# Designing a minibinder against an aegerolysin-type hemolysin

The target was an aegerolysin-type hemolysin from Sordariomycetidae fungi, or possibly one domain of it. The binding site lay mainly on its β-strands and extended into nearby loops.

Target sequence: MTTATIAHGSVGEAASRSVTILVANFTDDQLELDKESTHLWRGAWGQDTTTPTVIKPGGSVLWRCRSYSVGQGIEGSVTYHFAGEIPHDKARFTWKSRVFGPNKYDAVTSRKECKIAVEGGGGLHALVAFIVATRESG

Starting binder, 73 residues: DITPSEFAKIALSAIEKANKSRDVTFWVYNLSKAYVKALIEALKKSKKIKRFKIESYKNGKKVGEEEHVNPLN

This is the structural model for those sequences.
Amino acid sequence: MTTATIAHGSVGEAASRSVTILVANFTDDQLELDKESTHLWRGAWGQDTTTPTVIKPGGSVLWRCRSYSVGQGIEGSVTYHFAGEIPHDKARFTWKSRVFGPNKYDAVTSRKECKIAVEGGGGLHALVAFIVATRESG
Amino acid sequence: DITPSEFAKIALSAIEKANKSRDVTFWVYNLSKAYVKALIEALKKSKKIKRFKIESYKNGKKVGEEEHVNPLN
């Protein structure tokens, strides 16, 4: 499967489920990690794939989470701040791949001129894309 | 794990739907060369993305970079 999983599971074991998270920042402002917001309540991080500290304007970042137990799901969350004047607006991303029921994802932002689209995310080995963008004005 | 081909398909579709700029930069962490290669090949075929840059990281260190300008975009 992957040679990078030694720190998060046994060498040679296949993950029973996985979520790859993509965040694309299509706004003009940098997103900066709220260091205390990174949570993985269920599952394991891919090796050295904790949430990136910065998502530059126009950039995209990825990380991965896995479970190596058939009875264990994946659940995590992270919050980023929009750079700029205080108080910072925030964007929070939540990913859930549960043993029972469909995968669930949530994305919220306090920045009124922005929206976050959620794409993909189905299946046992999922990719979810969170797309942060400025609302289209008429 | 999602296959490299399916990963690239979903990622490209999501970026193309949301991206108003024709330029994109990815910072990828601890993804195998197969996933990065699949993403690059998908980006090279995009009709919407004119320019892309991929920076790859392992163990907190940059281990690769590719930049490409699509000729028809």

Every structure and every effect on binding described here came from computation, not experiment. Each variant was made from the best design so far, called the current lead, and compared with it. All mutations were in the binder.

## The N-terminus and the end of the first helix

The first variant combined p.Asp1Asn and p.Ile15Leu. Binder Asp1 had formed salt bridges with target Arg64 and Arg66 and a backbone hydrogen bond to target His125, while Ile15 lay against target Phe26. The pair probably impaired binding severely. No reliable complex emerged. Neutralizing the aspartate may have removed an anchor, but leucine's different branching could also have mattered.

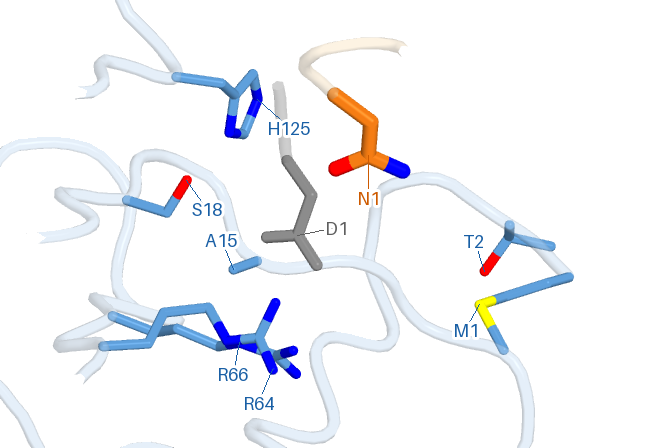
The p.Asp1Asn site near target Arg64, Arg66 and His125, with the old side chain gray, the new one orange and target residues blue. Dashes in these pictures mark polar contacts in a single prediction; some don't hold up in repeat predictions, and the text doesn't count them.

Next, p.Asp1Gln altered the same arginine partner, and p.Ala18Leu enlarged a loop residue touching target Phe26 and Ile131. Predicted binding was greatly weakened relative to the current lead. The binder again could not be placed with confidence. Lost charge was a shared suspect, although crowding by leucine was also possible.

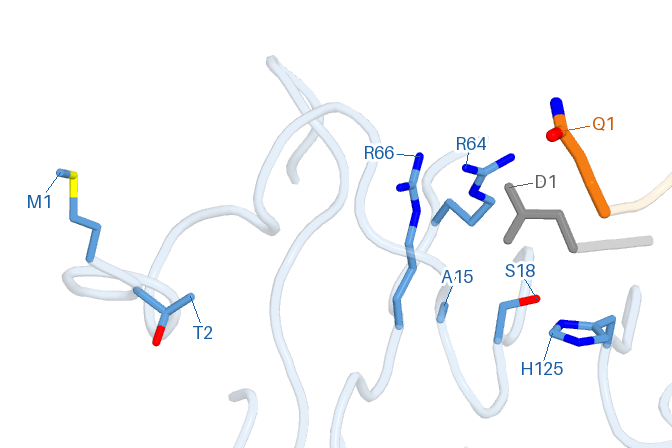
The p.Asp1Gln site with target Arg64, Arg66 and His125.

## The first strand and its surroundings

The mutations p.Asn19Pro and p.Trp27Phe came together. Binder Asn19 had rested on target Phe26, while Trp27 touched target Lys56 and Gly59 and paired its backbone with target Ser60. The changes made modelled binding stronger, and this variant became the current lead. Pro19 met target Ala133 and Glu136, and Phe27 added target Val61 to the tryptophan's contacts. Binder Thr25 gained a backbone hydrogen bond with target Gly58, though some packing on target Ile131 and Glu136 was lost. Better strand pairing may have explained the gain, but neither mutation could be credited alone.

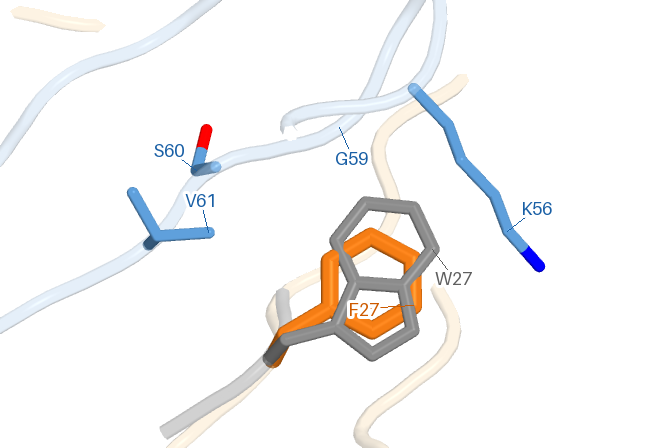
The p.Trp27Phe site with target Lys56, Gly59, Ser60 and Val61.

On its own, p.Lys17Glu reversed the charge of a helix residue that formed a salt bridge with target Glu119. Against the current lead, the variant was computed to be far worse. Glu17 hardly reached its former partner, presumably because attraction had turned into repulsion between like charges.

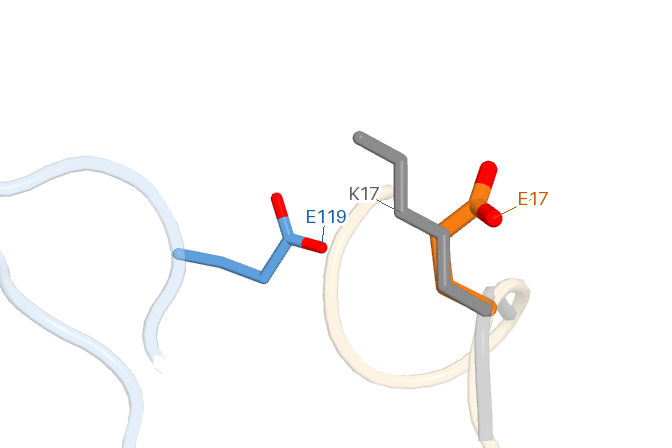
The p.Lys17Glu site with target Glu119.

The mutation p.Pro19Leu replaced the proline lying against target Ala133 and Glu136. It probably made little difference to binding, and proline was retained. Leu19 settled on target Phe26 instead, and the hydrogen bond between binder Thr25 and target Gly58 disappeared. The new packing may have offset these losses, suggesting that proline was not essential.

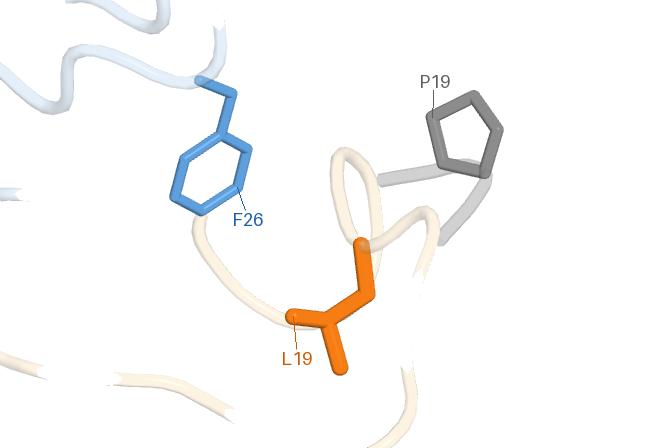
The p.Pro19Leu site with target Phe26, showing the old binder laid onto the new pose.

Beyond the strand, p.Asn30Phe changed a loop residue that had touched target Asp48 and hydrogen-bonded to its backbone. The prediction was for improved binding, and the variant became the current lead. Phe30 packed against target Thr49, Leu62, Trp63 and Arg64. Burying a broad ring against this patch, which included the hydrocarbon part of the arginine, apparently outweighed the lost hydrogen bond.

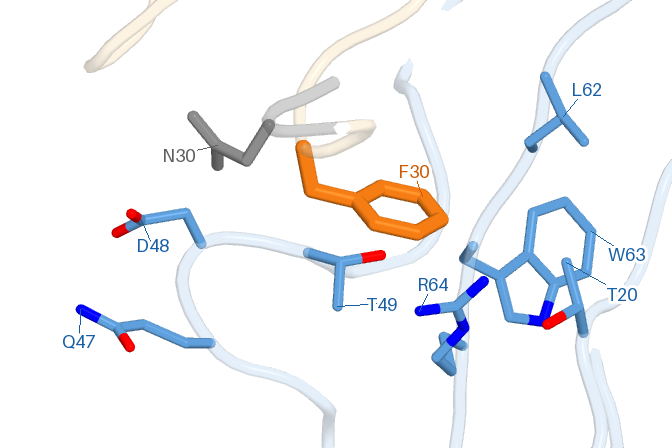
The p.Asn30Phe site with target Asp48, Thr49, Leu62, Trp63 and Arg64.

## The helix face and the paired strand

Together, p.Ile2Lys and p.Phe26Asn made hydrophobic positions polar. Binder Ile2 had packed on target Leu127, and binder Phe26 on target Ser60. The changes made predicted binding much weaker, with no dependable docking arrangement. Lysine may have been unwelcome near the target's arginines, or asparagine may have left a packing gap.

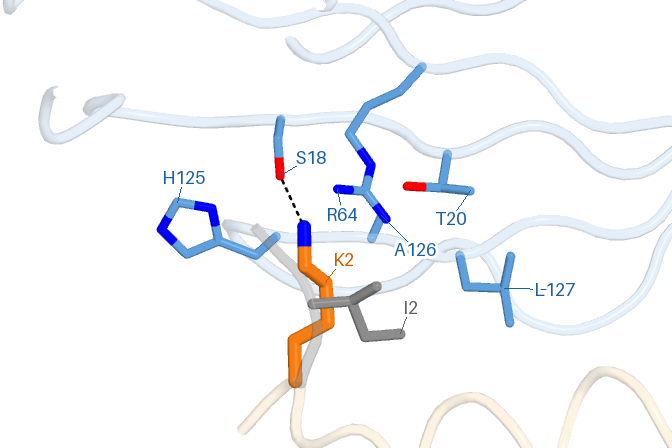
The p.Ile2Lys site with target Arg64, His125 and Leu127.

Another variant carried p.Ala11Trp and p.Thr25Val. Binder Ala11 had only grazed target Leu22 and Leu127, while Thr25 made backbone hydrogen bonds with target Gly58 and Ser60. The computed result fell far below the current lead. Yet Val25 kept those bonds, and Trp11 packed on target Leu22 and Ser60. The contacts did not explain the loss, although the bulky tryptophan may have strained the fit.

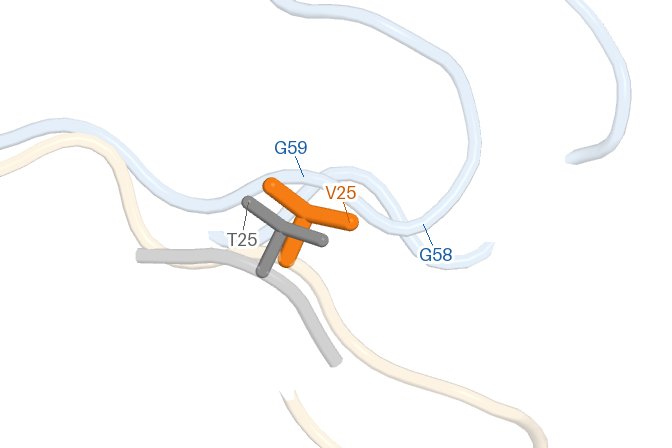
The p.Thr25Val site with target Gly58 and Gly59.

The mutations p.Phe7Gln and p.Asp23His altered a helix residue packed on target Leu62 and Leu127 and a strand residue that just brushed target Gly58. They probably impaired binding greatly, and no trustworthy complex was found. Removing a ring from between the leucines seemed the likelier cause, though it was not tested alone.

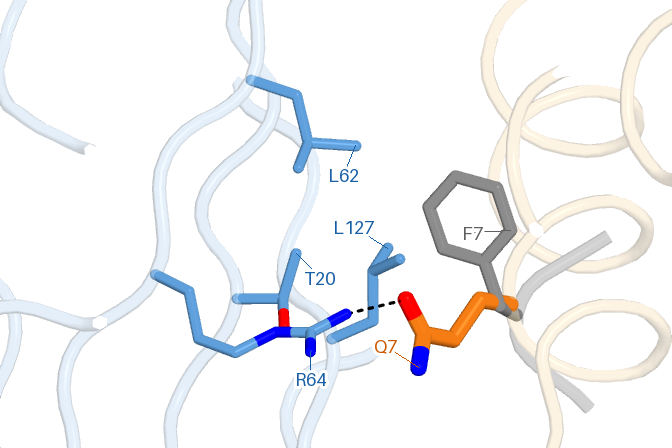
The p.Phe7Gln site with target Leu62 and Leu127.

With p.Phe27Leu and p.Phe30Leu, aromatic residues became aliphatic. Binder Phe27 had covered target Lys56, Gly59 and Val61, and Phe30 the patch around target Trp63. Predicted binding was sharply weakened relative to the current lead. Leu27 kept its backbone pairing but packed only on target Val61, while Leu30 withdrew to target Asp48. Hydrophobicity alone seemed insufficient to replace a flat ring at one or both positions.

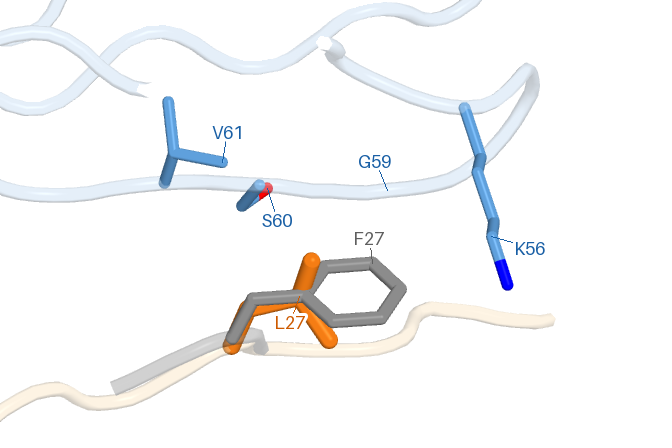
The p.Phe27Leu site with target Lys56, Gly59, Ser60 and Val61.

In the helix, p.Ala11Leu enlarged the alanine near target Leu22 and Leu127, while p.Lys17Met neutralized the partner of target Glu119. The pair made modelled binding far weaker and left the binder's position uncertain. Methionine could not form the salt bridge, and leucine may have crowded position 11, as suspected for tryptophan.

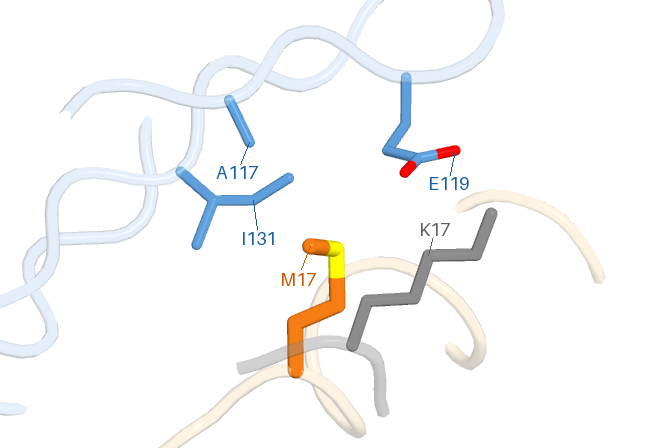
The p.Lys17Met site with target Glu119 and Ile131.

The mutations p.Phe26Ile and p.Tyr35Asp removed a binder ring resting on target Ser60 and another, in the second helix, that scarcely met target Arg64. Compared with the current lead, the variant was computed to be much worse, without a credible binding mode. These rings may have supported the binder's own fold, which their modest target contacts would not have revealed.

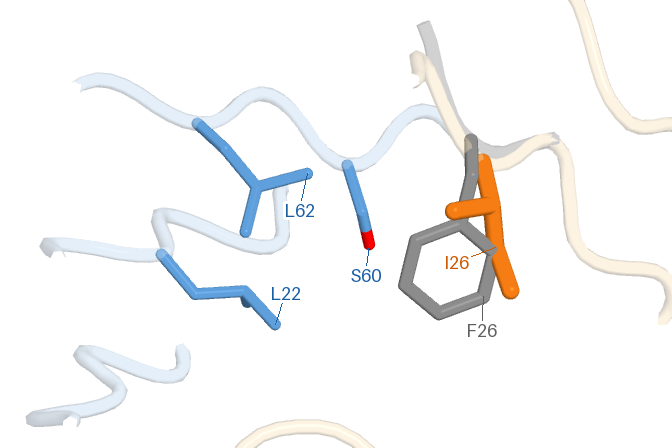
The p.Phe26Ile site with target Leu22, Ser60 and Leu62, showing the variant laid onto the earlier design's pose.

Next, p.Lys17Glu was paired with p.Thr25Asp, altering both the salt bridge to target Glu119 and the residue backbone-bonded to target Gly58 and Ser60. This probably damaged binding badly, and the complex could not be modelled reliably. The charge reversal had produced a large loss alone, so the contribution of aspartate, generally a poor strand former, remained unknown.

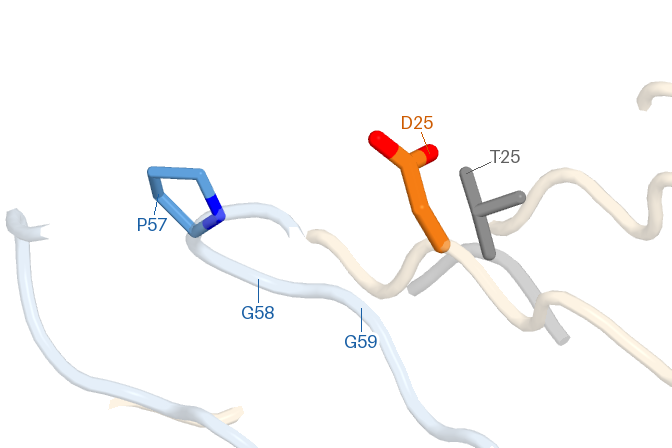
The p.Thr25Asp site with target Pro57, Gly58 and Gly59.

## The strand edge and the Glu119 and His125 regions of the target

The mutation p.Ala14Gly trimmed a helix residue touching target Glu119 and Ile131, and p.Phe27His changed the ring over target Lys56, Gly59 and Val61. Predicted binding was essentially unchanged, and the current lead was kept. Gly14 made only faint contact, but binder Ser13 gained a hydrogen bond to target Glu119, perhaps compensating. His27 retained backbone pairing and packing on target Val61, suggesting that a polar ring could serve.

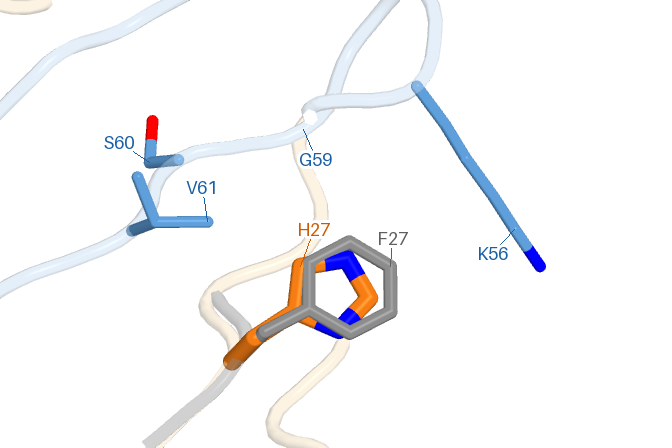
The p.Phe27His site with target Lys56, Gly59, Ser60 and Val61.

At the N-terminus, p.Asp1Gln accompanied p.Ile2Met. The original binder residues had bridged to target Arg64 and Arg66 and packed on target Leu127, respectively. The changes made computed binding much weaker. Gln1 lost the salt bridges and only skimmed target His125, whereas Met2 kept target Leu127 and added target Ala126. Contacts also shifted elsewhere, but the missing charge was the likeliest cause, consistent with both earlier Asp1 variants.

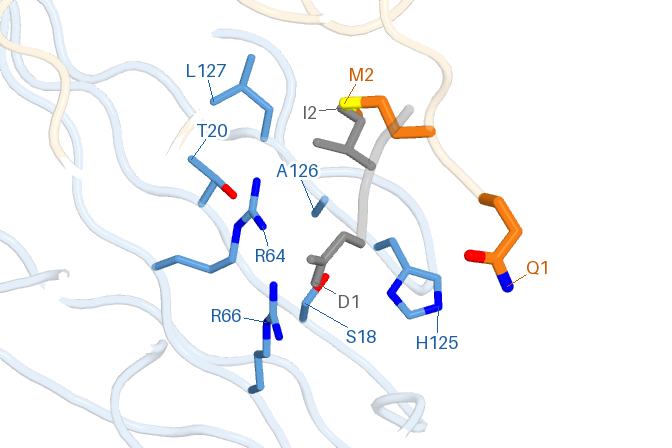
The p.Ile2Met and p.Asp1Gln sites with target Arg64, Arg66, His125, Ala126 and Leu127.

The mutations p.Ile2Leu and p.Phe27Tyr conservatively changed the residue on target Leu127 and the ring over target Lys56, Gly59 and Val61. The variant was predicted to bind better and became the current lead. Leu2 reached target His125 as well as Leu127. Tyr27 lost target Lys56 but kept the other contacts, including backbone pairing. Broader N-terminal packing may have helped, though the effects were not separated.

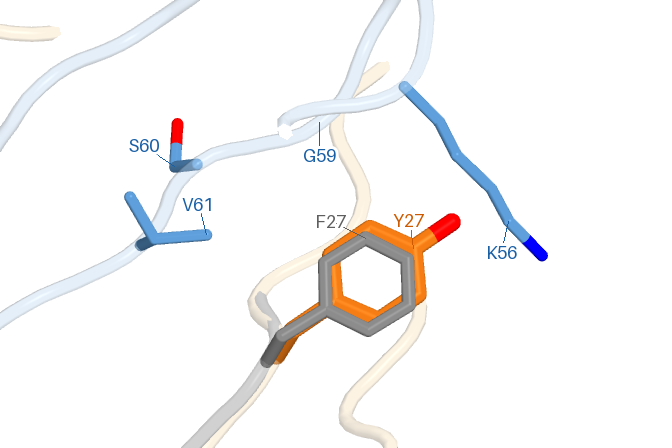
The p.Phe27Tyr site with target Lys56, Gly59, Ser60 and Val61.

The mutation p.Tyr27Glu put an acid in place of the ring on target Gly59 and Val61. It probably impaired binding severely. Glu27 still paired with target Ser60 and touched target Val61, and binder Glu55 gained a salt bridge with target Lys56. Histidine had made similar contacts without a net penalty, so contacts alone did not explain the loss. A flexible, charged side chain may have covered the valine less favorably than a ring.

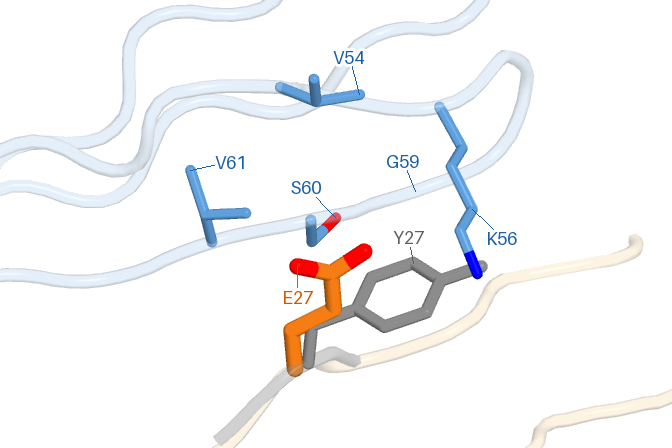
The p.Tyr27Glu site with target Lys56, Gly59, Ser60 and Val61.

## The interface as a whole

The best design carried p.Ile2Leu, p.Asn19Pro, p.Trp27Tyr and p.Asn30Phe. It was predicted to bind far better than the starting binder, with a confidently modelled interface.

Final sequence: DLTPSEFAKIALSAIEKAPKSRDVTFYVYFLSKAYVKALIEALKKSKKIKRFKIESYKNGKKVGEEEHVNPLN

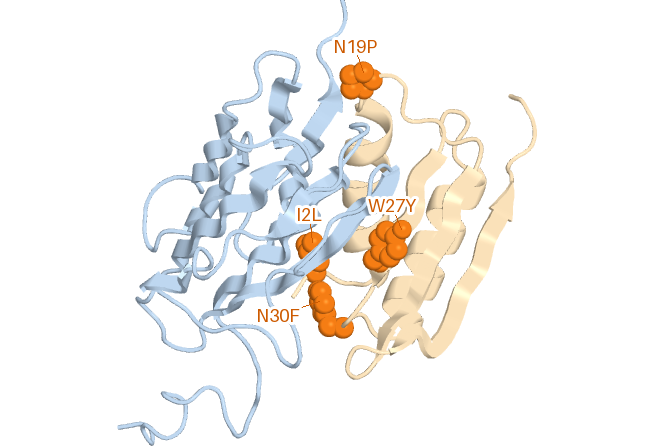
The final complex, with the target pale blue, the binder pale orange and side chains differing from the start as orange spheres.

The predictions favored a binder strand paired with target Gly58 and Ser60 through positions 25 and 27, with an aromatic ring at 27 over target Val61 and phenylalanine at 30 against target Leu62, Trp63 and Arg64. They also favored complementary charges: lysine at 17 for target Glu119 and, on evidence from paired mutations, aspartate at 1 for target Arg64 and Arg66. Paired mutations likewise pointed toward hydrophobic residues at binder positions 2 and 7 against target Leu127, a small residue at 11 and phenylalanine at 26. Position 19 accepted either proline or leucine.

The clearest changes to avoid in the predictions were glutamate at binder position 17 or 27. Neutralizing position 1, enlarging position 11 and replacing interface rings with non-aromatic side chains were also disfavored, though less cleanly isolated.